The target is a nuclear transport factor 2 family protein from Tistrella.

Target sequence: MSAHPPRLISPAPVIRHWITAVNTGNSEALRACFATDAIVTDGSRTIRGLPSIGAWAAHEIFAPRLSMHPIMGREHDDGSDQLVDMLVDGDIDRTGLPDPLIMTLRFTITGALIARLVITLSQRQ

Starting nanobody, numbered sequentially along the chain: QVQLQESGGGLVQPGGSLRLSCAASGSVTRLFQAGWYRQAPGKQREQVATIRPDGSTNYADSVKGRFTISRDNAKNTVYLQMNSLKPEDTAVYYCNAFAIDYDYYAYLSWGQGTQVTVSS

Folding the sequences together gives this model.
Amino acid sequence: MSAHPPRLISPAPVIRHWITAVNTGNSEALRACFATDAIVTDGSRTIRGLPSIGAWAAHEIFAPRLSMHPIMGREHDDGSDQLVDMLVDGDIDRTGLPDPLIMTLRFTITGALIARLVITLSQRQ
Amino acid sequence: QVQLQESGGGLVQPGGSLRLSCAASGSVTRLFQAGWYRQAPGKQREQVATIRPDGSTNYADSVKGRFTISRDNAKNTVYLQMNSLKPEDTAVYYCNAFAIDYDYYAYLSWGQGTQVTVSS
């Protein structure tokens, strides 16, 4: 790739809506991105269904005022899921975390909605 | 596109001071994480200092207390104030930054480098 690659894969519209909802603090828009029976895996925790996902987002995303920025050129589509590496910032305890903090978000999209989201710490450069 | 340009390097006596600047230009709304790195002849590039959007910083042990990283978000510029310079600080200094565009995407960019020479 040259020094300026184009975006390899444009994320699905719902992923772009999710990114905007996070960065603008819009809890209703964020919930609207998920299917009714969606699942979020955040580390060892599994969060099921919209009420629990809303509570998870309030605590883990909006309370610490997270920002998440997809890193250009680090998107990946493995045929079933879209994976996006995100720069993450916010009012979080950074003890023991890499600097900068990069998380990999794996999205499973069904019917234009997020059916599953898996969040892991990226070890990739 | 985002480009980073370092300035402020030069020749200085031991104990002297220099201030490096790293200015971003192009399609950038703000800088996210930014940092200064250096590479001396025959050595690997090493991290010198980093600064987050909120202004919090991290320093290599070899420069703590002597160097200060700072940022001016209105100018999309990052600085490295280098005091009490030693011959061991002689290196090419590079800045990097994640620049954020209007779609919230982050682009990692590196500057071309600026030479700092500390000679007795």

All structures and binding outcomes here are computed predictions, not measurements.

## Positions 33, 100 and 106

Do Q33R, I100K and A106H make this binder stickier to the target? No, it is predicted to be far less sticky.

In the parent sequence, Gln33 hydrogen-bonds to the target's Asp99 and Ile100 rests on its His69. Ala106 pairs backbones with target Pro70 and Met72, beside Ile71 and Leu87. Charge and bulk may fit these spots poorly, but the mutant has no reliable pose to inspect.

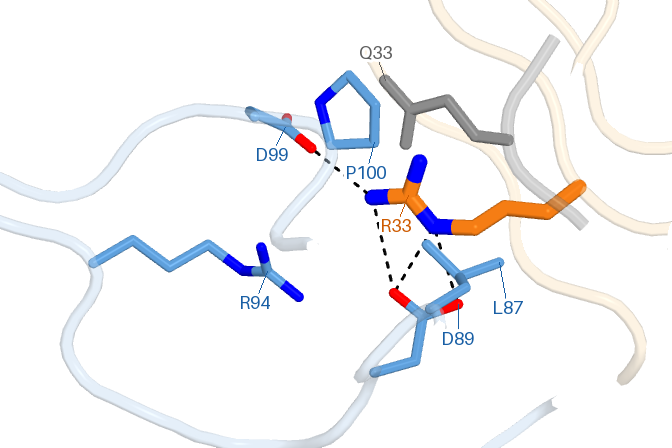
Q33R near target Asp99 and Pro100, with the old side chain gray, the new one orange and target residues blue. In every panel, a dashed line is a polar contact in that particular model; a bond that most other predictions lack is treated as absent in the text.

## Positions 29 and 53

Can the T29L, P53A mutant out-bind the parent sequence? No, its predicted binding falls short.

Binder position 29 makes no lasting contact either way, and position 53 only grazes the target's Asp89 as proline or alanine. The contacts don't explain the drop.

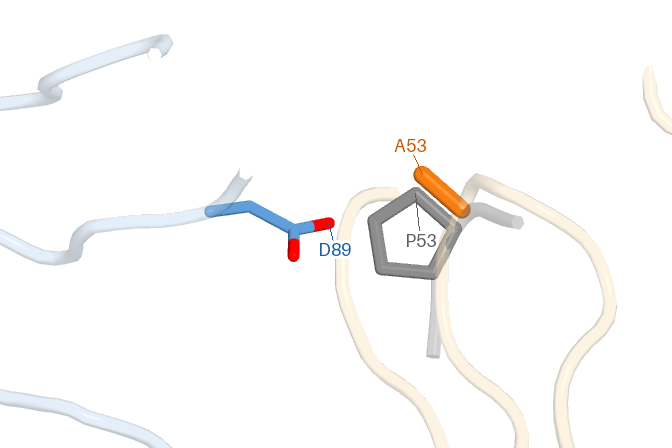
P53A beside target Asp89.

## Positions 53 and 104

Does the P53L, Y104P mutant lose or gain affinity? It is predicted to lose a great deal.

Leu53 makes no stable contact. The binder's Tyr104 lies against target Ile19, Thr20, Asn23 and His69, whereas proline reaches only Ile19 and Pro70, keeping the backbone hydrogen bond to His69. The binder shifts, and its Arg30 loses a hydrogen bond to His69. Proline may constrain CDR3 awkwardly, though Leu53 could share the blame.

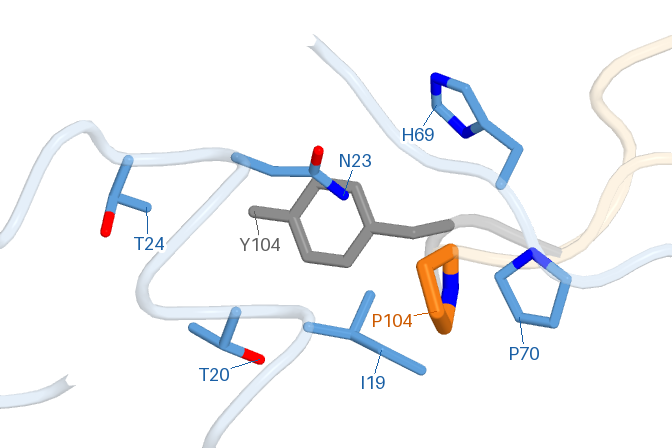
Y104P among target Ile19, Thr20, Asn23, His69 and Pro70.

## Positions 100, 104 and 106

If we swap in I100L, Y104R and A106S, does the binder hold on any differently? Yes, its predicted hold is much weaker.

No dependable pose emerges. Serine puts a hydroxyl where the binder's Ala106 meets the target's greasy Ile71 and Leu87, and arginine brings charge near target Ile19. Either could be costly.

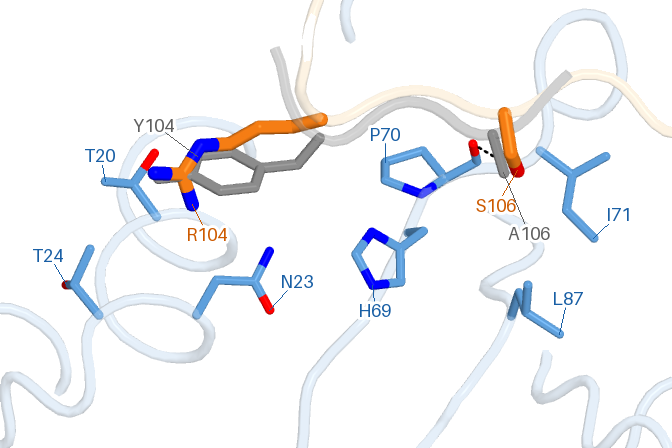
A106S and Y104R with target Asn23, His69, Ile71 and Leu87.

## Positions 98, 100 and 107

Do F98M, I100L and Y107F impair binding? Yes, predicted binding is badly impaired.

Leu100 and Phe107 keep their predecessors' contacts with target His69 and Met72. Met98, however, touches only target Leu87, where phenylalanine also covers Ile71, and the pose moves. A broad ring may suit this hydrophobic patch better than a flexible chain.

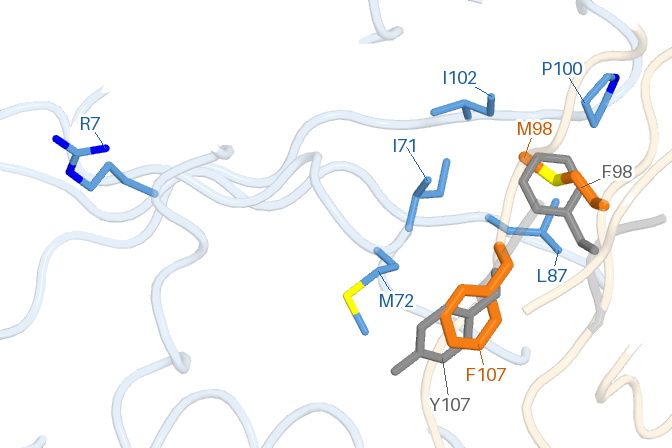
F98M and Y107F with target Ile71, Met72 and Leu87.

## Positions 52, 98 and 105

Tighter or looser binding after R52K, F98S and Y105E? Much looser, by prediction.

In the parent sequence, Arg52 forms a salt bridge with target Asp99, Phe98 covers target Ile71 and Leu87, and Tyr105 lies against target Arg7, Pro11, Pro70 and Met72. The mutant yields no trustworthy pose. Trading both rings for polar side chains probably sacrifices much of the packing.

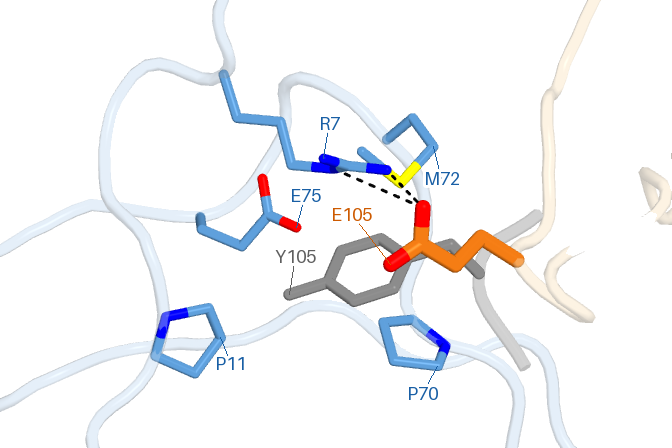
Y105E near target Arg7, Pro11, Pro70, Met72 and Glu75.

## Positions 33, 101 and 107

Do Q33H, D101E and Y107P make the binder stickier? No, it is modelled as much less sticky.

His33 preserves the hydrogen bond to target Asp99. But Glu101 drops the salt bridge that aspartate makes with target Arg7, Pro107 only brushes target Ile71 and Met72, and the binder moves. Proline also lacks a backbone NH, which may disturb the pairing of neighboring Ala106 with the target.

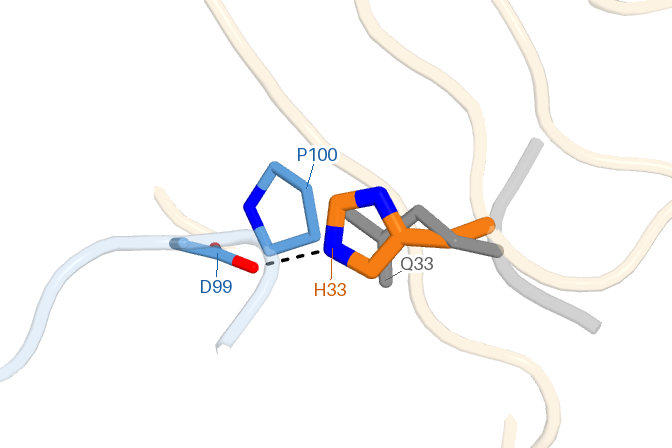
Q33H beside target Asp99 and Pro100.

## Positions 32, 33 and 98

Can the F32L, Q33W, F98Y mutant out-bind the parent sequence? Yes, the prediction says it can.

Trp33 keeps glutamine's hydrogen bond to target Asp99 and contact with Pro100, while its larger surface also reaches Leu87. Tyr98 adds target Ile102 to Ile71 and Leu87. Leu32 stays on Leu87 and trades Asp89 for His69.

The pose shifts, bringing the binder's Gln47 and Thr50 onto Asp99 and costing Arg30 its hydrogen bond. Fuller burial of the Leu87 patch plausibly explains the gain, though no single substitution can claim it. This mutant becomes the parent sequence.

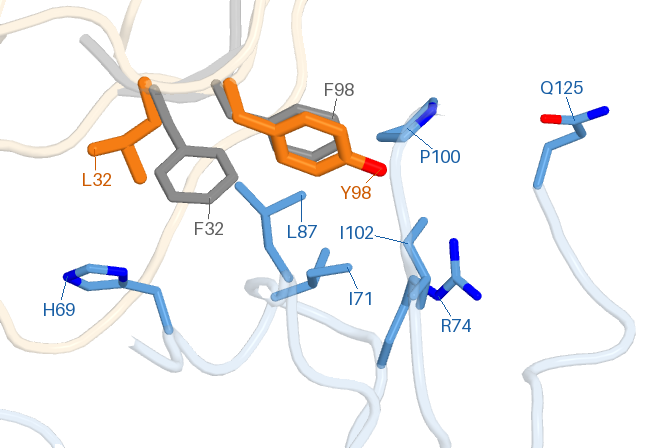
F98Y and F32L with target His69, Ile71, Leu87 and Ile102.

## Positions 104 and 107

Does the Y104G, Y107L mutant lose or gain affinity? Neither: predicted affinity is about the same.

Glycine gives up the packing of binder Tyr104 against target Pro11, Arg16 and Pro70. Meanwhile Leu107 settles on target Met72, which Tyr107 no longer steadily touches. Either the ring at 104 contributes little or the effects cancel. The parent sequence stays.

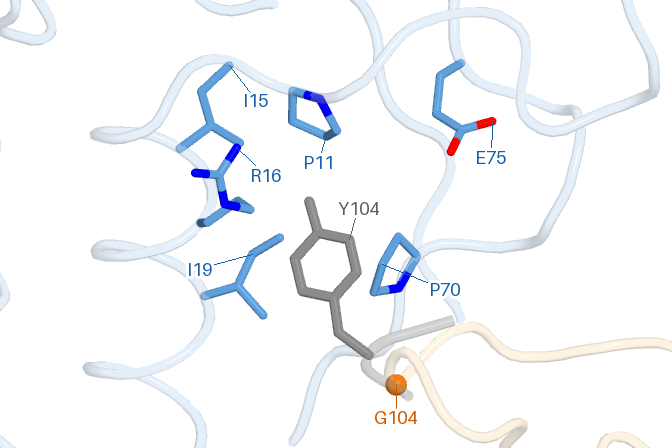
Y104G near target Pro11, Arg16 and Pro70.

## Positions 50, 104 and 105

With T50D, Y104L and Y105R swapped in, does the binder hold on any differently? Yes, it is computed to lose much of its hold.

The binder's Thr50 hydrogen-bonds to target Asp99. Aspartate loses that contact, plausibly through charge repulsion. Arg105 retains only Met72 from tyrosine's seat on target Pro70, Ile71 and Met72. Leu104 makes just a backbone hydrogen bond to target His69, and the pose changes.

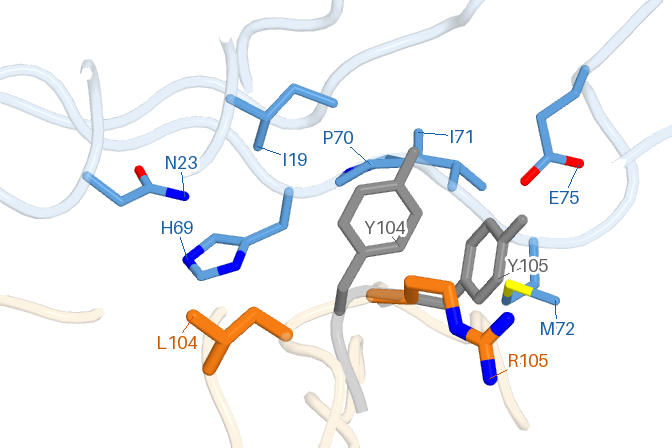
Y105R and Y104L with target His69, Pro70, Ile71 and Met72.

## Positions 33 and 52

Do W33T and R52Y impair binding? Yes, the predicted damage is large.

Threonine hardly reaches target Pro100, abandoning tryptophan's contacts with Leu87 and Asp99. Tyr52 touches Asp99 but cannot replace arginine's salt bridge. As the binder shifts, its Gln47 and Thr50 also let go of Asp99. Dismantling this polar network is the likely cost.

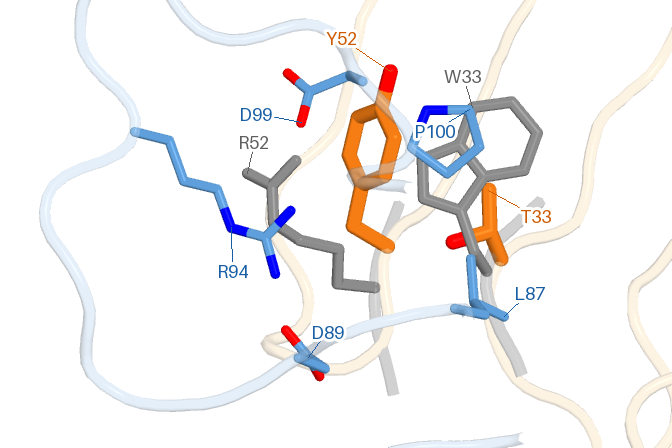
R52Y and W33T with target Leu87, Arg94, Asp99 and Pro100.

## Positions 32, 52 and 107

Tighter or looser after L32W, R52N and Y107I? Far looser, according to the prediction.

Asn52 offers target Asp99 a neutral hydrogen bond in place of a salt bridge. Trp32 leaves target His69 and spreads over Leu87, Val88 and Asp89, while the binder's Trp33 loses Leu87, perhaps crowded out. Ile107 picks up target Met72, apparently too little to compensate.

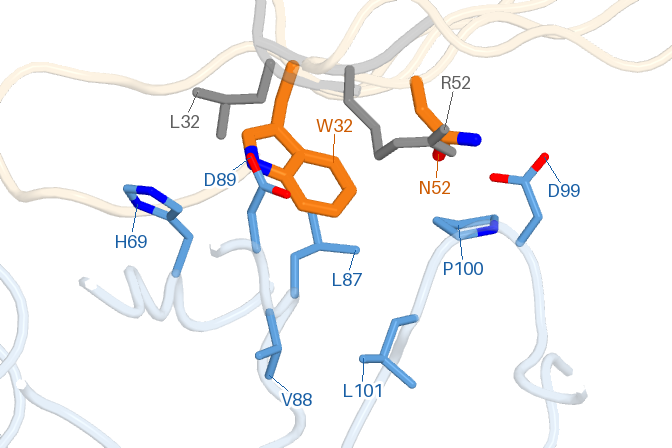
L32W and R52N with target His69, Leu87, Asp89 and Asp99.

## Positions 107 and 108

Do Y107L and L108E make the binder stickier? Yes, it is predicted to be stickier.

Leu107 lightly touches target Met72, and position 108 has no lasting contact before or after. The binder's Ala106 gains target Ile71, while its Tyr104 loses target Pro11. These small changes don't readily explain the improvement. Both substitutions carry forward into the parent sequence.

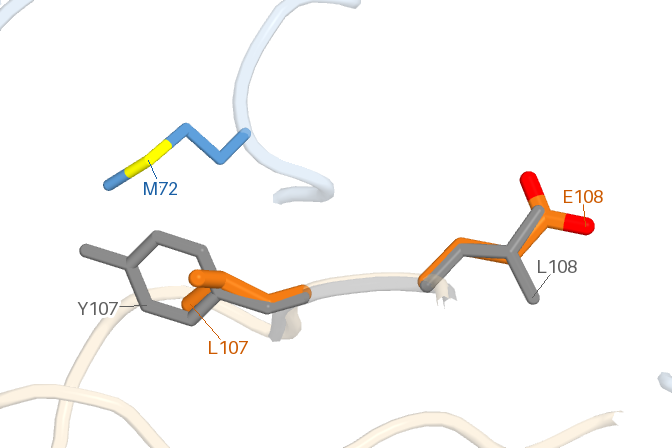
Y107L and L108E near target Met72.

## Positions 100, 101 and 104

Can the I100L, D101L, Y104G mutant out-bind the parent sequence? Yes, it comes out ahead in predicted binding.

Asp101 has no stable partner in the parent sequence, whereas leucine lies against the target's nonpolar Met72. Leu100 keeps the contact with target His69. Gly104 gives up packing on target Arg16, Ile19 and Pro70 but makes a backbone hydrogen bond to His69, perhaps helped by glycine's flexibility.

I100L also appears in two much weaker mutants, a reminder that a group's result says little about each member. All three substitutions join the parent sequence.

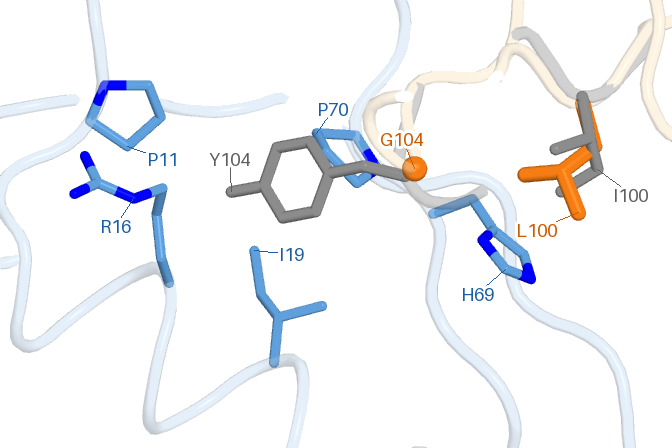
Y104G and I100L with target Arg16, Ile19, His69 and Pro70.

## Positions 33 and 106

Does the W33Y, A106M mutant lose or gain affinity? Its predicted affinity drops sharply.

Tyr33 still hydrogen-bonds to target Asp99 but misses Leu87. Met106 keeps the backbone pairing and extends to target His69, while the binder's Leu100 and Gly104 lose their contacts there. The longer side chain may be displacing its own neighbors.

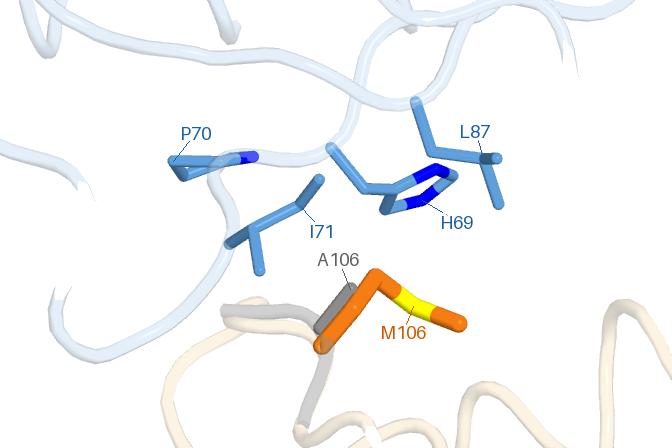
A106M among target His69, Pro70, Ile71 and Leu87.

## Positions 32 and 105

If we swap in L32Y and Y105F, does the hold change? Yes, it weakens in the prediction.

Phe105 packs much as tyrosine does, but lacks the hydroxyl that hydrogen-bonds to target Glu75 in the parent sequence. Tyr32 gains a hydrogen bond to target Ser67, yet the binder's Trp33 comes off target Leu87, as it does beside Trp32. Either loss could be responsible.

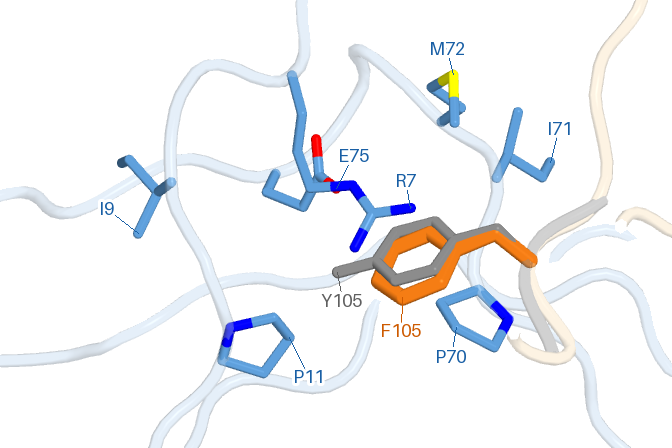
Y105F with target Pro11, Pro70, Met72 and Glu75.

## Positions 100, 106 and 107

Do L100F, A106L and L107V impair binding? Yes, predicted binding suffers.

Phe100 and Val107 keep their target partners, His69 and Met72. Leu106 adds target His69 and Leu87, but the binder's Leu32 loses Leu87, and its Gly104 and Tyr105 lose their hydrogen bonds. As with methionine, bulk at 106 seems to win contacts at the expense of others.

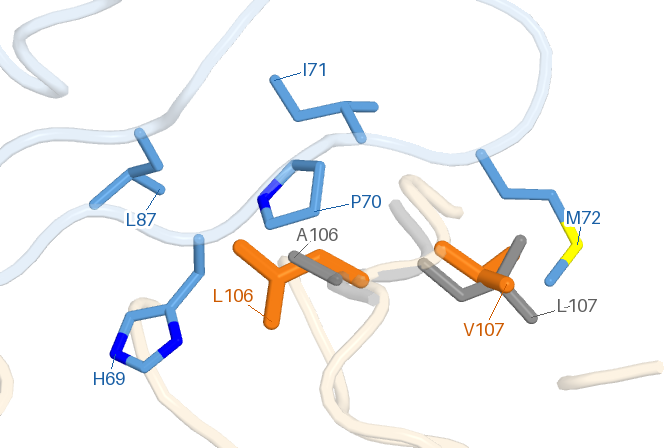
A106L and L107V with target His69, Ile71, Met72 and Leu87.

## Positions 32 and 98

Tighter or looser after L32K and Y98N? Much looser is the computed answer.

Lys32 loses target His69, and Asn98 loses target Ile71 and Pro100. Both still touch Leu87, while the binder's Trp33 slips off it. Polar groups probably suit this greasy patch poorly, and a new salt bridge from binder Glu108 to target Arg74 does not make up the loss.

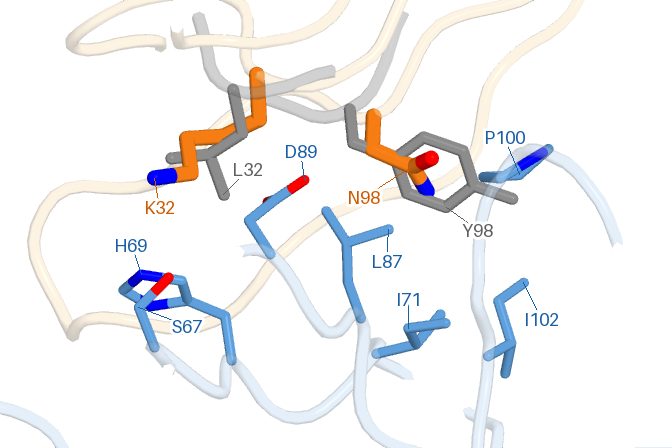
Y98N and L32K with target His69, Ile71, Leu87 and Pro100.

## What this target wants

The best design carries F32L, Q33W, F98Y, I100L, D101L, Y104G, Y107L and L108E. It has a confidently modelled interface and is predicted to bind far better than the start.

Its sequence: QVQLQESGGGLVQPGGSLRLSCAASGSVTRLLWAGWYRQAPGKQREQVATIRPDGSTNYADSVKGRFTISRDNAKNTVYLQMNSLKPEDTAVYYCNAYALLYDGYALESWGQGTQVTVSS

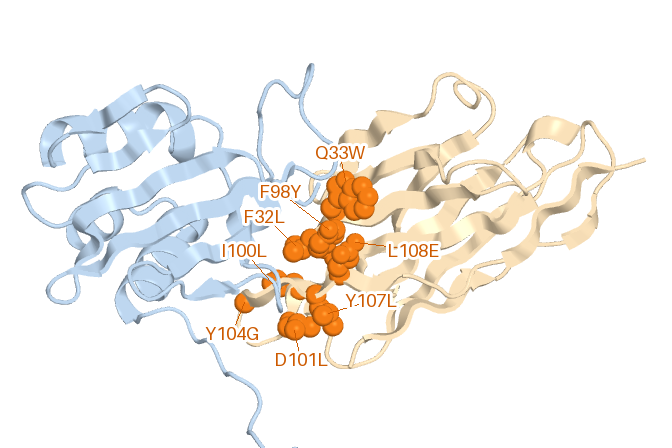
The whole final complex, with the target pale blue, the binder pale orange and side chains that differ from the start as orange spheres.

Because the substitutions come in groups, these preferences are inferences. The predictions favor covering the target's hydrophobic patch around Ile71, Leu87 and Pro100 with the binder's Leu32, Trp33 and Tyr98. They also favor surrounding target Asp99 with binder Trp33, Gln47, Thr50 and the positively charged Arg52.

Along CDR3, they favor a small Ala106 pairing backbones with target Pro70 and Met72, and Tyr105 packing there while hydrogen-bonding to target Glu75. Leucines at 100, 101 and 107 cover target His69 and Met72, and glycine suffices at 104.

They weigh against bulk at binder positions 32 and 106, smaller side chains at 33 and 98, and replacing Arg52 or Tyr105. The same goes for an acid facing target Asp99, proline at binder 104 or 107, and charged or small polar groups on the Leu87 patch.